# Designing a minibinder for ribosomal protein uS5

An arginine at the start of a target helix is the landmark of this site, with several binder side chains gathered around it. Nearby lie a hydrophobic patch and more charged residues. The target is bacterial small ribosomal subunit protein uS5, and the binder is an 82-residue helical miniprotein. All structures and binding effects here are computed, not measured.

Target: MAEPQKETPGTQGQQRPTVRGGREQRERRPRGDRRPREQDEFENEVIDLRRVAKVVKGGKNLSFRATVVIGDKNGRVGIGKGNKREVPVAIQMAIRDAKRNLIRIPLNQGTIPHEVIGKFKASRVLLKPAFPGTGVIAGRTVGAICRMAGIRDILTKARQSTNPLTLAKATMEGLGALKTLEDVAKMRDKKPEEVAA

Starting binder: HFSEEEYEENEEYIFGAVEEHFEELRDLHMDPNPSRAAMERLLQSLRDLRAEAEELLSGEARSDAKQMIDFIMGEVQKLMAQ

The predicted pose of the binder on its target:
Amino acid sequence: MAEPQKETPGTQGQQRPTVRGGREQRERRPRGDRRPREQDEFENEVIDLRRVAKVVKGGKNLSFRATVVIGDKNGRVGIGKGNKREVPVAIQMAIRDAKRNLIRIPLNQGTIPHEVIGKFKASRVLLKPAFPGTGVIAGRTVGAICRMAGIRDILTKARQSTNPLTLAKATMEGLGALKTLEDVAKMRDKKPEEVAA
Amino acid sequence: HFSEEEYEENEEYIFGAVEEHFEELRDLHMDPNPSRAAMERLLQSLRDLRAEAEELLSGEARSDAKQMIDFIMGEVQKLMAQ
Repeated sequence: MAEPQKETPGTQGQQRPTVRGGREQRERRPRGDRRPREQDEFENEVIDLRRVAKVVKGGKNLSFRATVVIGDKNGRVGIGKGNKREVPVAIQMAIRDAKRNLIRIPLNQGTIPHEVIGKFKASRVLLKPAFPGTGVIAGRTVGAICRMAGIRDILTKARQSTNPLTLAKATMEGLGALKTLEDVAKMRDKKPEEVAA
Repeated sequence: HFSEEEYEENEEYIFGAVEEHFEELRDLHMDPNPSRAAMERLLQSLRDLRAEAEELLSGEARSDAKQMIDFIMGEVQKLMAQ
């Protein structure tokens, strides 16, 4: 049989076309090695992108400053910034920075557990729980943070700020201060009856 | 073709328009059900702006404007794919 009419399949289960599995093992991207960590599931949204000038010896250097919010839409959210010569690189740096600033927000059926006011410099952001179906009632920056955190229903009011970064930081400060009822009970756990002890 | 002062005015115009289009993208992100027609209009406006940048700018300003416009277009296209 000088010419193997089409690769007769089959010998010890090596069904040729099948080497697929075999070739796949040395595969450069084994699926199971993905390390299913929450960091690999972050989405991002650029909330500010500016072309900025930097004065250096010899004149001005132009670069891009990106501010991003990242989140897993399941209670984790962070903001970050990057400043690089190219837009994609600035965004990647901002994403890396945001991962260092992640917080976890206690969510209660798509909303926050209680009202808070977030503060940063002159920025103030009121964050209030909302009933299912309300949606995210917020401006562009606060809304992006809420969506990335996985908040489906919230009422917000921001006061007198057009600076996206300070507004974002105020929002993050407020969200970071949230406590569950269980957290509050633990903080006041000097009453034996509440602990049933 | 343009004087130095005219290029400065062209830059202000183009980058101002880029900022306006970025704000439109931010509004689309706020919309739970963004109109496909609105996204298509924004894409077309961005293509038109890109052509203007090619004509009105030069050097690094042209390259920078195109990078920003291409970023915004890419984000709109991601929204349309959802």

Binder helix 1 runs along the target strand from E45 to R51 and meets that arginine, R140. Helix 3 faces target F64, R85 and V87. Each candidate is made from the parent, meaning the best design so far, and compared with it.

## Polar contacts on helices 1 and 3

The first candidate combines R26M and Q67K. Binder R26 forms a salt bridge with target E45 and hydrogen bonds to the backbone of I47 and R140, while Q67 bonds to the backbone of target V87. According to the structural model, the pair greatly decreases binding. M26 still rests against target I47 and R140, and K67 pairs with target E86, but the backbone bonds are gone. Their loss may outweigh the new charge pair.

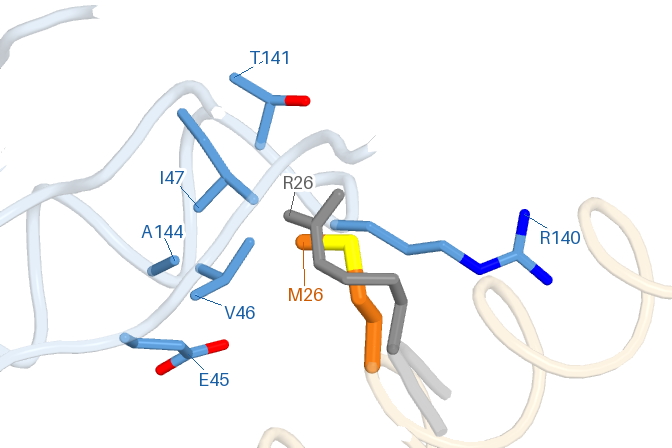
R26M near target E45, I47 and R140, with the old side chain gray, the new one orange and target residues blue. These views use one predicted model apiece and draw its polar contacts as dashes; the text counts only contacts that most of the models share.

Next come D64N and Q67F. Binder D64 forms salt bridges with target R51 and R85, and Q67 holds the target backbone at V87. The prediction: a much worse binder. The pose changes, with N64 bonding to the backbone of target R85 and V87, and F67 lying against V87, P88 and I91. The original polar contacts probably help set the position of helix 3.

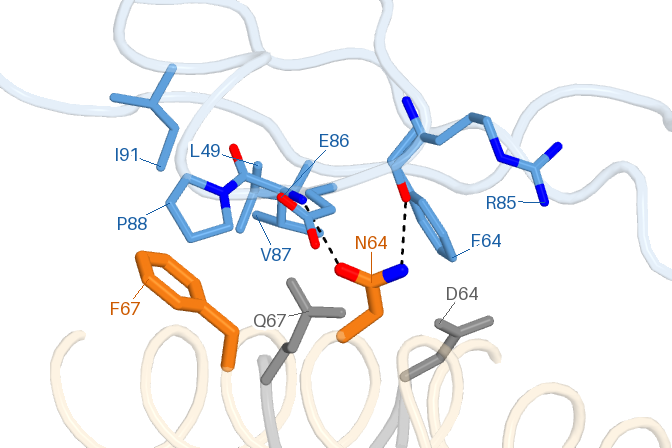
D64N and Q67F near target F64, R85, V87, P88 and I91.

## Around target R140 and R147

H29Q, M30N and S58P arrive together. Binder H29 hydrogen bonds to target E45, M30 leans on target G139 and R140, and S58 sits in a loop without lasting target contact. For predicted binding, the set is beneficial, and it becomes the parent. N30 hydrogen bonds to target R147 and the A138 backbone, while Q29 reaches R147 through a backbone hydrogen bond. R26 loses its bond to target I47 and sits near the like-charged R147. A small amide plausibly suits this polar corner better than methionine, although no edit can be credited alone.

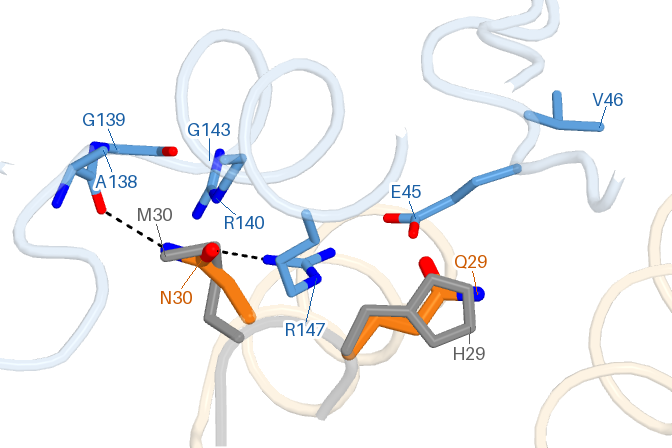
M30N and H29Q near target E45, A138, R140 and R147.

R26M now appears with Q67H. Binder R26 holds target E45 and the R140 backbone, and Q67 holds the target's V87 backbone. With these installed, the binder is expected to be far inferior. M26 keeps only nonpolar contact with target I47 and R140, and H67 has no lasting partner. Both helices give up hydrogen bonds, so either edit could be responsible.

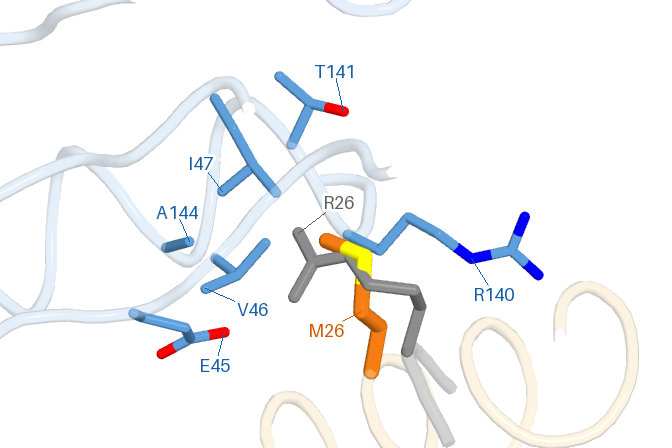
R26M beside target E45, I47 and R140.

Another candidate changes the same arginine, partner of target E45, through R26Q, and adds E75Q at a position without regular target contact. According to the model, binding is essentially unaffected, so the parent stays. Q26 bonds to the target's I47 backbone and still touches R140. The E45 salt bridge therefore looks dispensable, perhaps because glutamine keeps a backbone bond and removes the repulsion from target R147.

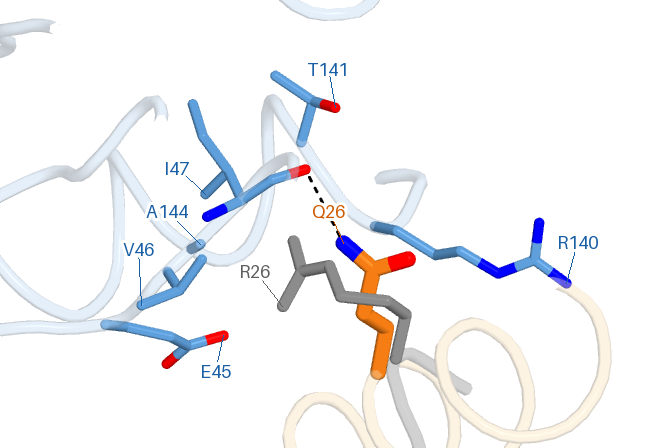
R26Q beside target E45, I47 and R140.

Then come V18I, N30A and E60Q. Binder V18 has no lasting target contact, N30 bonds to target A138 and R147, and E60 pairs with target R85. The computed result: a worse binder. I18 and Q60 make no regular contact, A30 only grazes target R140 and R147, and D64 also loses its bridge to target R85. Weakened polar contacts at both ends are the likely cost.

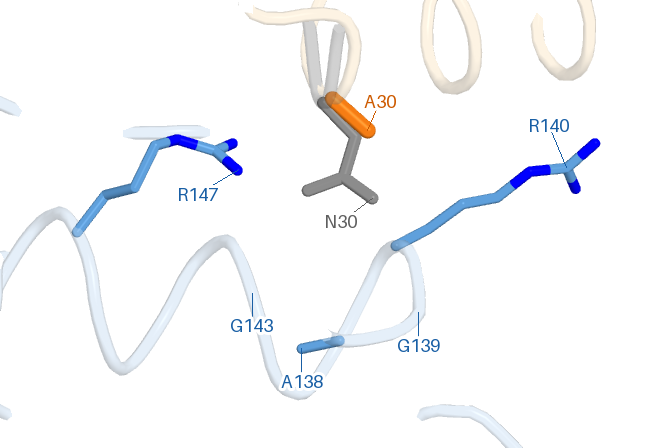
N30A near target A138, R140 and R147.

## Around target R51

F15Q is paired with D64F. Binder F15 lies against target R51, and D64 bridges target R51 and R85. For binding, this pair is predicted to be very harmful. Q15 hydrogen bonds to target R51, and the new ring at binder position 64 contacts target R51, L62, S63 and F64. Extra packing apparently cannot replace an acid between arginines, though losing the F15 ring may also matter.

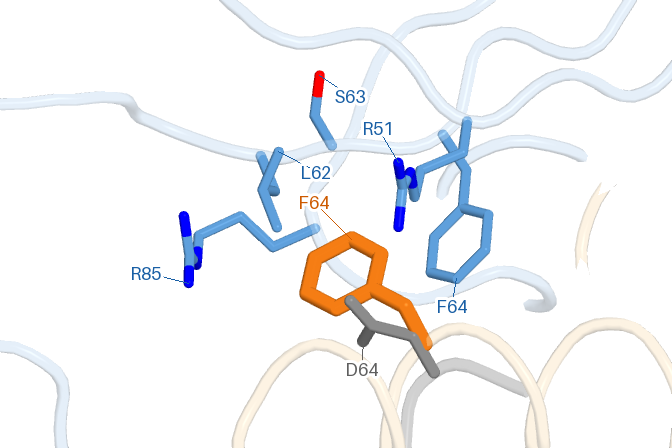
D64F among target R51, L62, S63, F64 and R85.

E11F and F15M alter the salt bridge and the ring that helix 1 offers target R51. With both installed, the modelled binder is far inferior. F11 touches target R51, M15 hardly reaches it, and binder E23 loses its salt bridge to target R140. R51 seems to prefer the original arrangement of a carboxylate for its charge and an aromatic ring alongside.

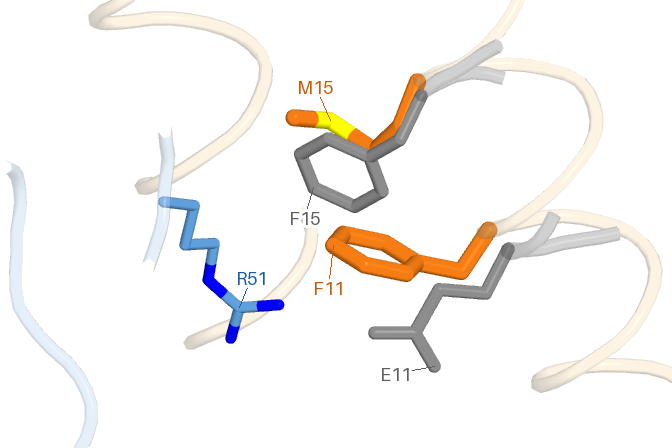
E11F and F15M beside target R51.

R26Q returns with D64Y, replacing the binder's partners for target E45 and for target R51 and R85. According to the model, binding drops sharply. Q26 again bonds to the target's I47 backbone, while Y64 contacts target R51 and F64 and bonds to the L62 backbone. Since R26Q was tolerated earlier, suspicion falls on D64Y and its lost salt bridges.

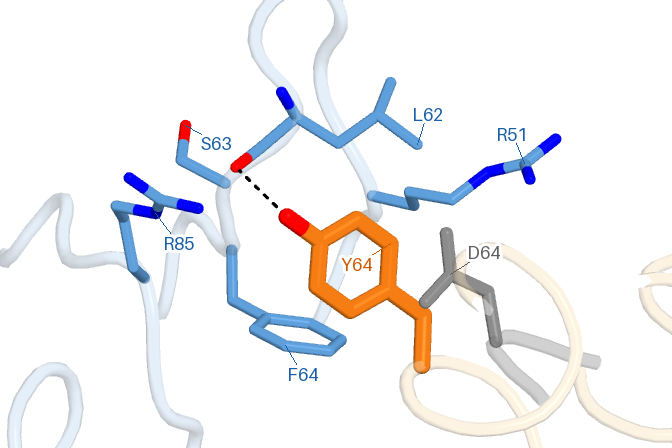
D64Y among target R51, L62, F64 and R85.

## Along helix 1

E11D shortens the acid paired with target R51, and N30Q lengthens the amide bonded to target A138 and R147. The prediction: a worse binder. The salt bridge and hydrogen bonds survive, and only position 30's contact with target R140 disappears. Side-chain length may matter, but the contacts explain little here.

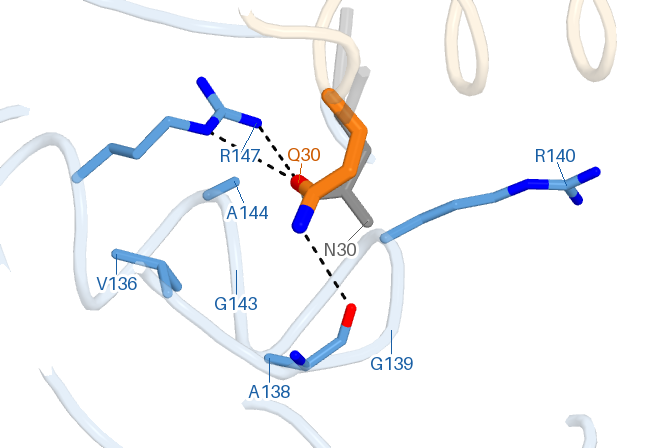
N30Q near target A138, R140 and R147.

R26V, Q29E and M68S change the binder residues next to target E45, along with a methionine touching target L49 and F64. For predicted binding, the combination is very harmful. The model cannot place the binder reliably, so new contacts are unknown. Possible causes include an acid facing target E45, lost bonding at 26 and reduced hydrophobic bulk at 68.

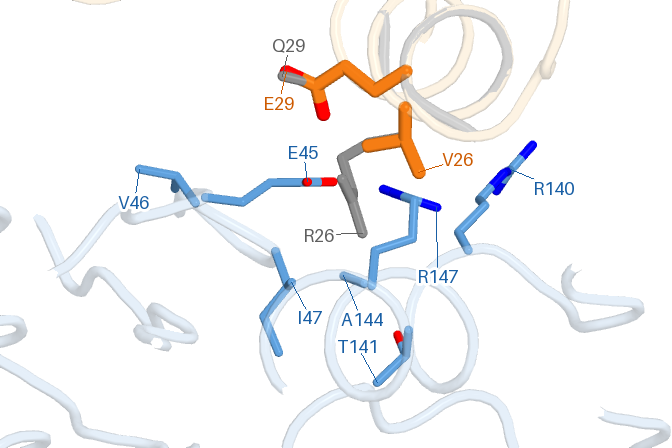
R26V and Q29E, laid onto the parent's pose, near target E45, I47, R140 and R147.

E9A and E19Q each remove an acid. Binder E9 has no lasting target contact, and E19 only brushes target R50. With these installed, the binder is predicted to be superior, and it becomes the parent. Q19 hydrogen bonds to the target's L49 backbone and M68 gains contact with target R50, while Q29 loses its bond to target R147. Unlike a carboxylate, an amide can donate a hydrogen bond, which may suit this strand. A contribution from E9A cannot be excluded.

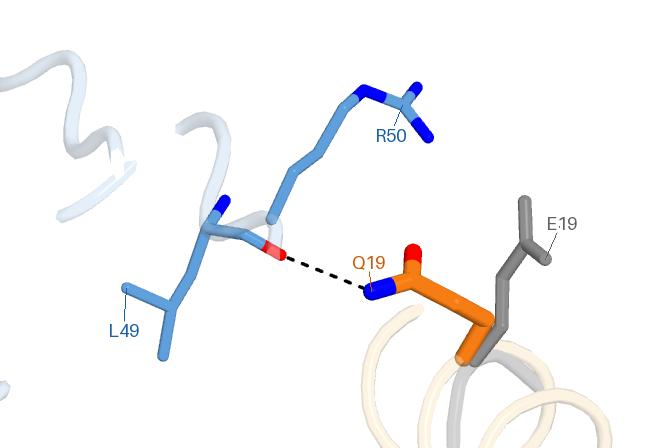
E19Q beside target L49 and R50.

## Helix 3 and its neighbours on helix 1

F15Y and M68L are conservative edits: binder F15 rests against target R51, and M68 against target L49, R50 and F64. According to the model, binding is about unchanged, and the parent stays. Y15 keeps target R51, and L68 keeps target L49 and F64 but loses R50. Retaining an aromatic ring and a hydrophobic side chain appears sufficient.

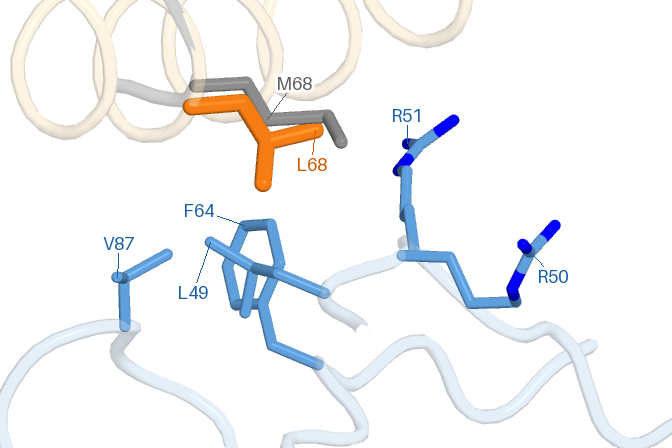
M68L near target L49, R50 and F64.

E23Q, D64E and Q67K change the binder's partners for target R140, for R51 and R85, and for the V87 backbone. The computed result: a much worse binder. Q23 trades its salt bridge to target R140 for a hydrogen bond, E64 bridges target R51 but not R85, and K67 pairs with target E86 in place of V87. These losses may add up, and the charge pair with E86 again fails to compensate.

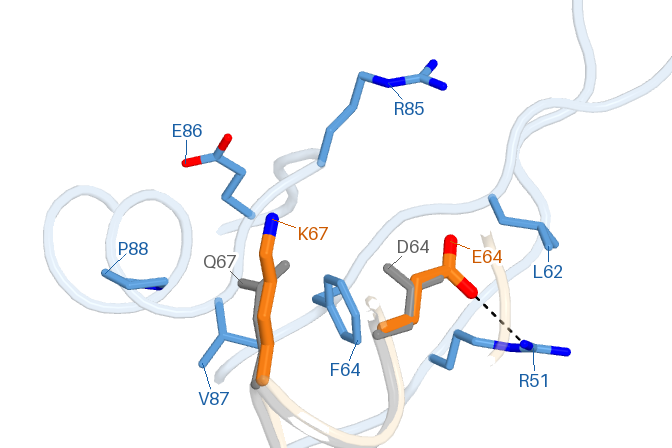
D64E and Q67K near target R51, R85, E86 and V87.

N30E comes with F71M. Binder N30 bonds to target A138 and R147, and F71 covers target V46, L49, V87 and I91. For binding, the pair is predicted to be very harmful. E30 touches target G139 and R140 without forming a salt bridge or keeping the hydrogen bonds. M71 reaches only target L49 and V87. Both lost bonding and poorer coverage of the hydrophobic patch probably count.

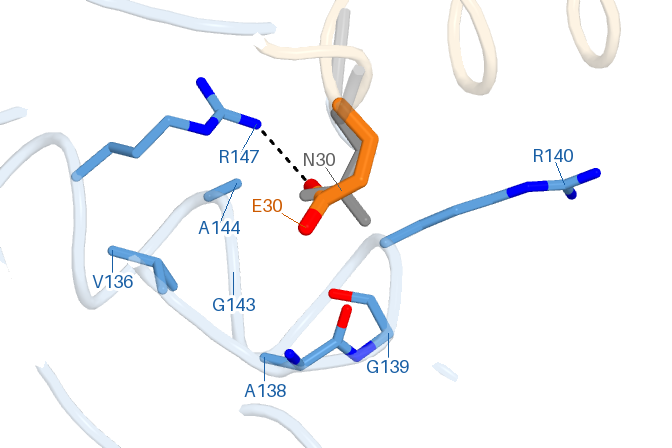
N30E near target A138, G139, R140 and R147.

D64N changes the acid bridging target R51 and R85, and A81V changes a residue without regular target contact. With these installed, the binder is expected to be inferior. N64 touches only target F64, and Q19 loses its bond to target L49. Asparagine is close to aspartate in shape and V81 stays clear of the target, so this points to the charge at 64.

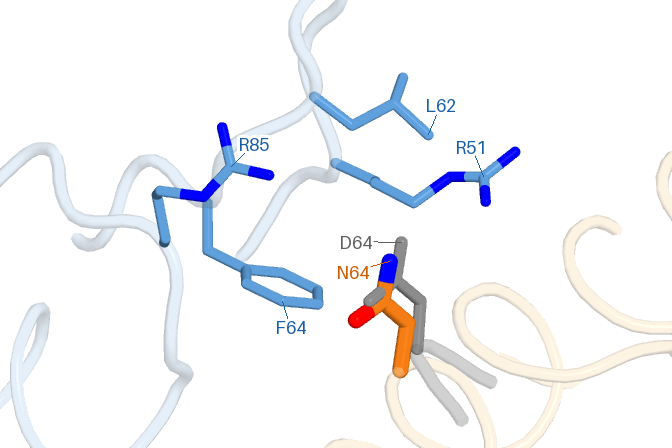
D64N near target R51, F64 and R85.

R26D, N30R and D64N replace the binder's partners for target E45, for A138 and R147, and for R51 and R85. According to the model, binding decreases greatly. No dependable pose emerges. In the parent's arrangement, D26 would face target E45 and R30 would face target R140 and R147, so repulsion plausibly adds to the missing charge at 64.

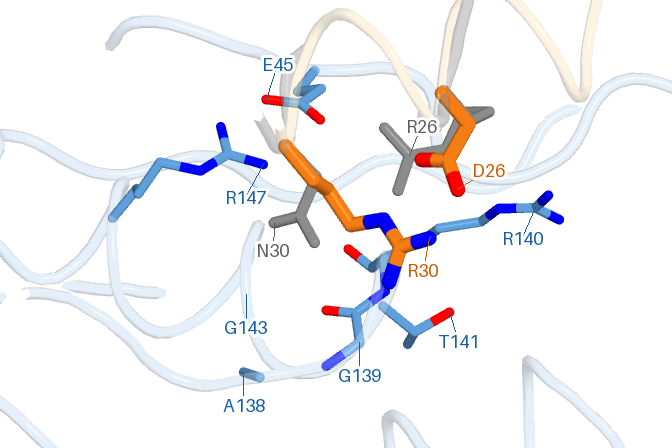
R26D and N30R, laid onto the parent's pose, near target E45, R140 and R147.

F15Y and F71Y add hydroxyls to the binder rings lying against target R51 and against V46, L49, V87 and I91. The prediction: no real change in binding, so the parent stays. Both tyrosines keep the phenylalanines' contacts, suggesting that the rings do the work.

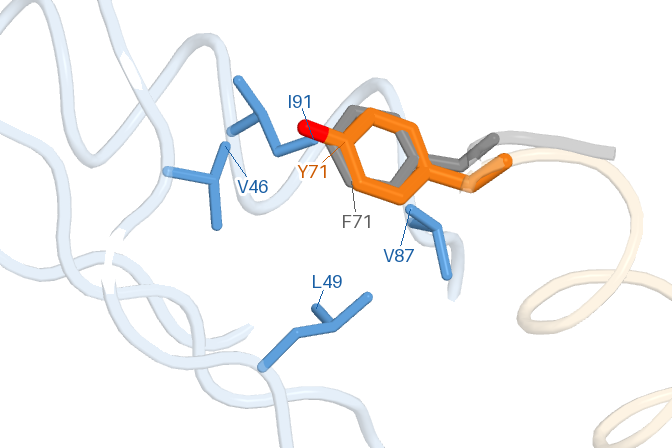
F71Y against target V46, L49, V87 and I91.

## What this target wants

The best design carries H29Q, M30N and S58P together with E9A and E19Q, and is predicted to bind far better than the starting design.

Final binder: HFSEEEYEANEEYIFGAVQEHFEELRDLQNDPNPSRAAMERLLQSLRDLRAEAEELLPGEARSDAKQMIDFIMGEVQKLMAQ

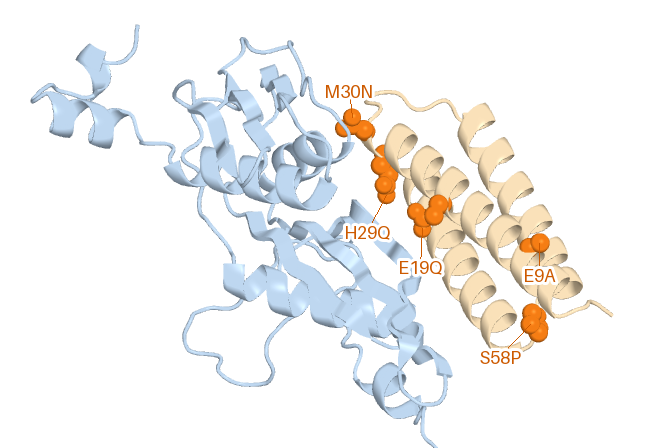
The final complex, with the target pale blue, the binder pale orange and side chains that differ from the start shown as orange spheres.

Most positions were edited only in combination, so these preferences are inferences. The predictions favor acids facing the target's arginines: binder E11 at R51, E23 and D27 at R140, and especially D64 between R51 and R85. They also favor side chains that hydrogen bond to the target backbone, namely binder Q19 at L49, N30 at A138, Q67 at V87, and arginine or glutamine at 26.

For packing, the predictions favor phenylalanine or tyrosine at binder positions 15 and 71, and methionine or leucine at 68. Binder F22, never edited, lies along the target strand from V46 to L49.

They argue against neutralizing or enlarging binder D64, replacing N30 or Q67, and putting a nonpolar or acidic residue at 26. Extra hydrophobic contact or a new salt bridge is not expected to repay the loss of the existing polar contacts.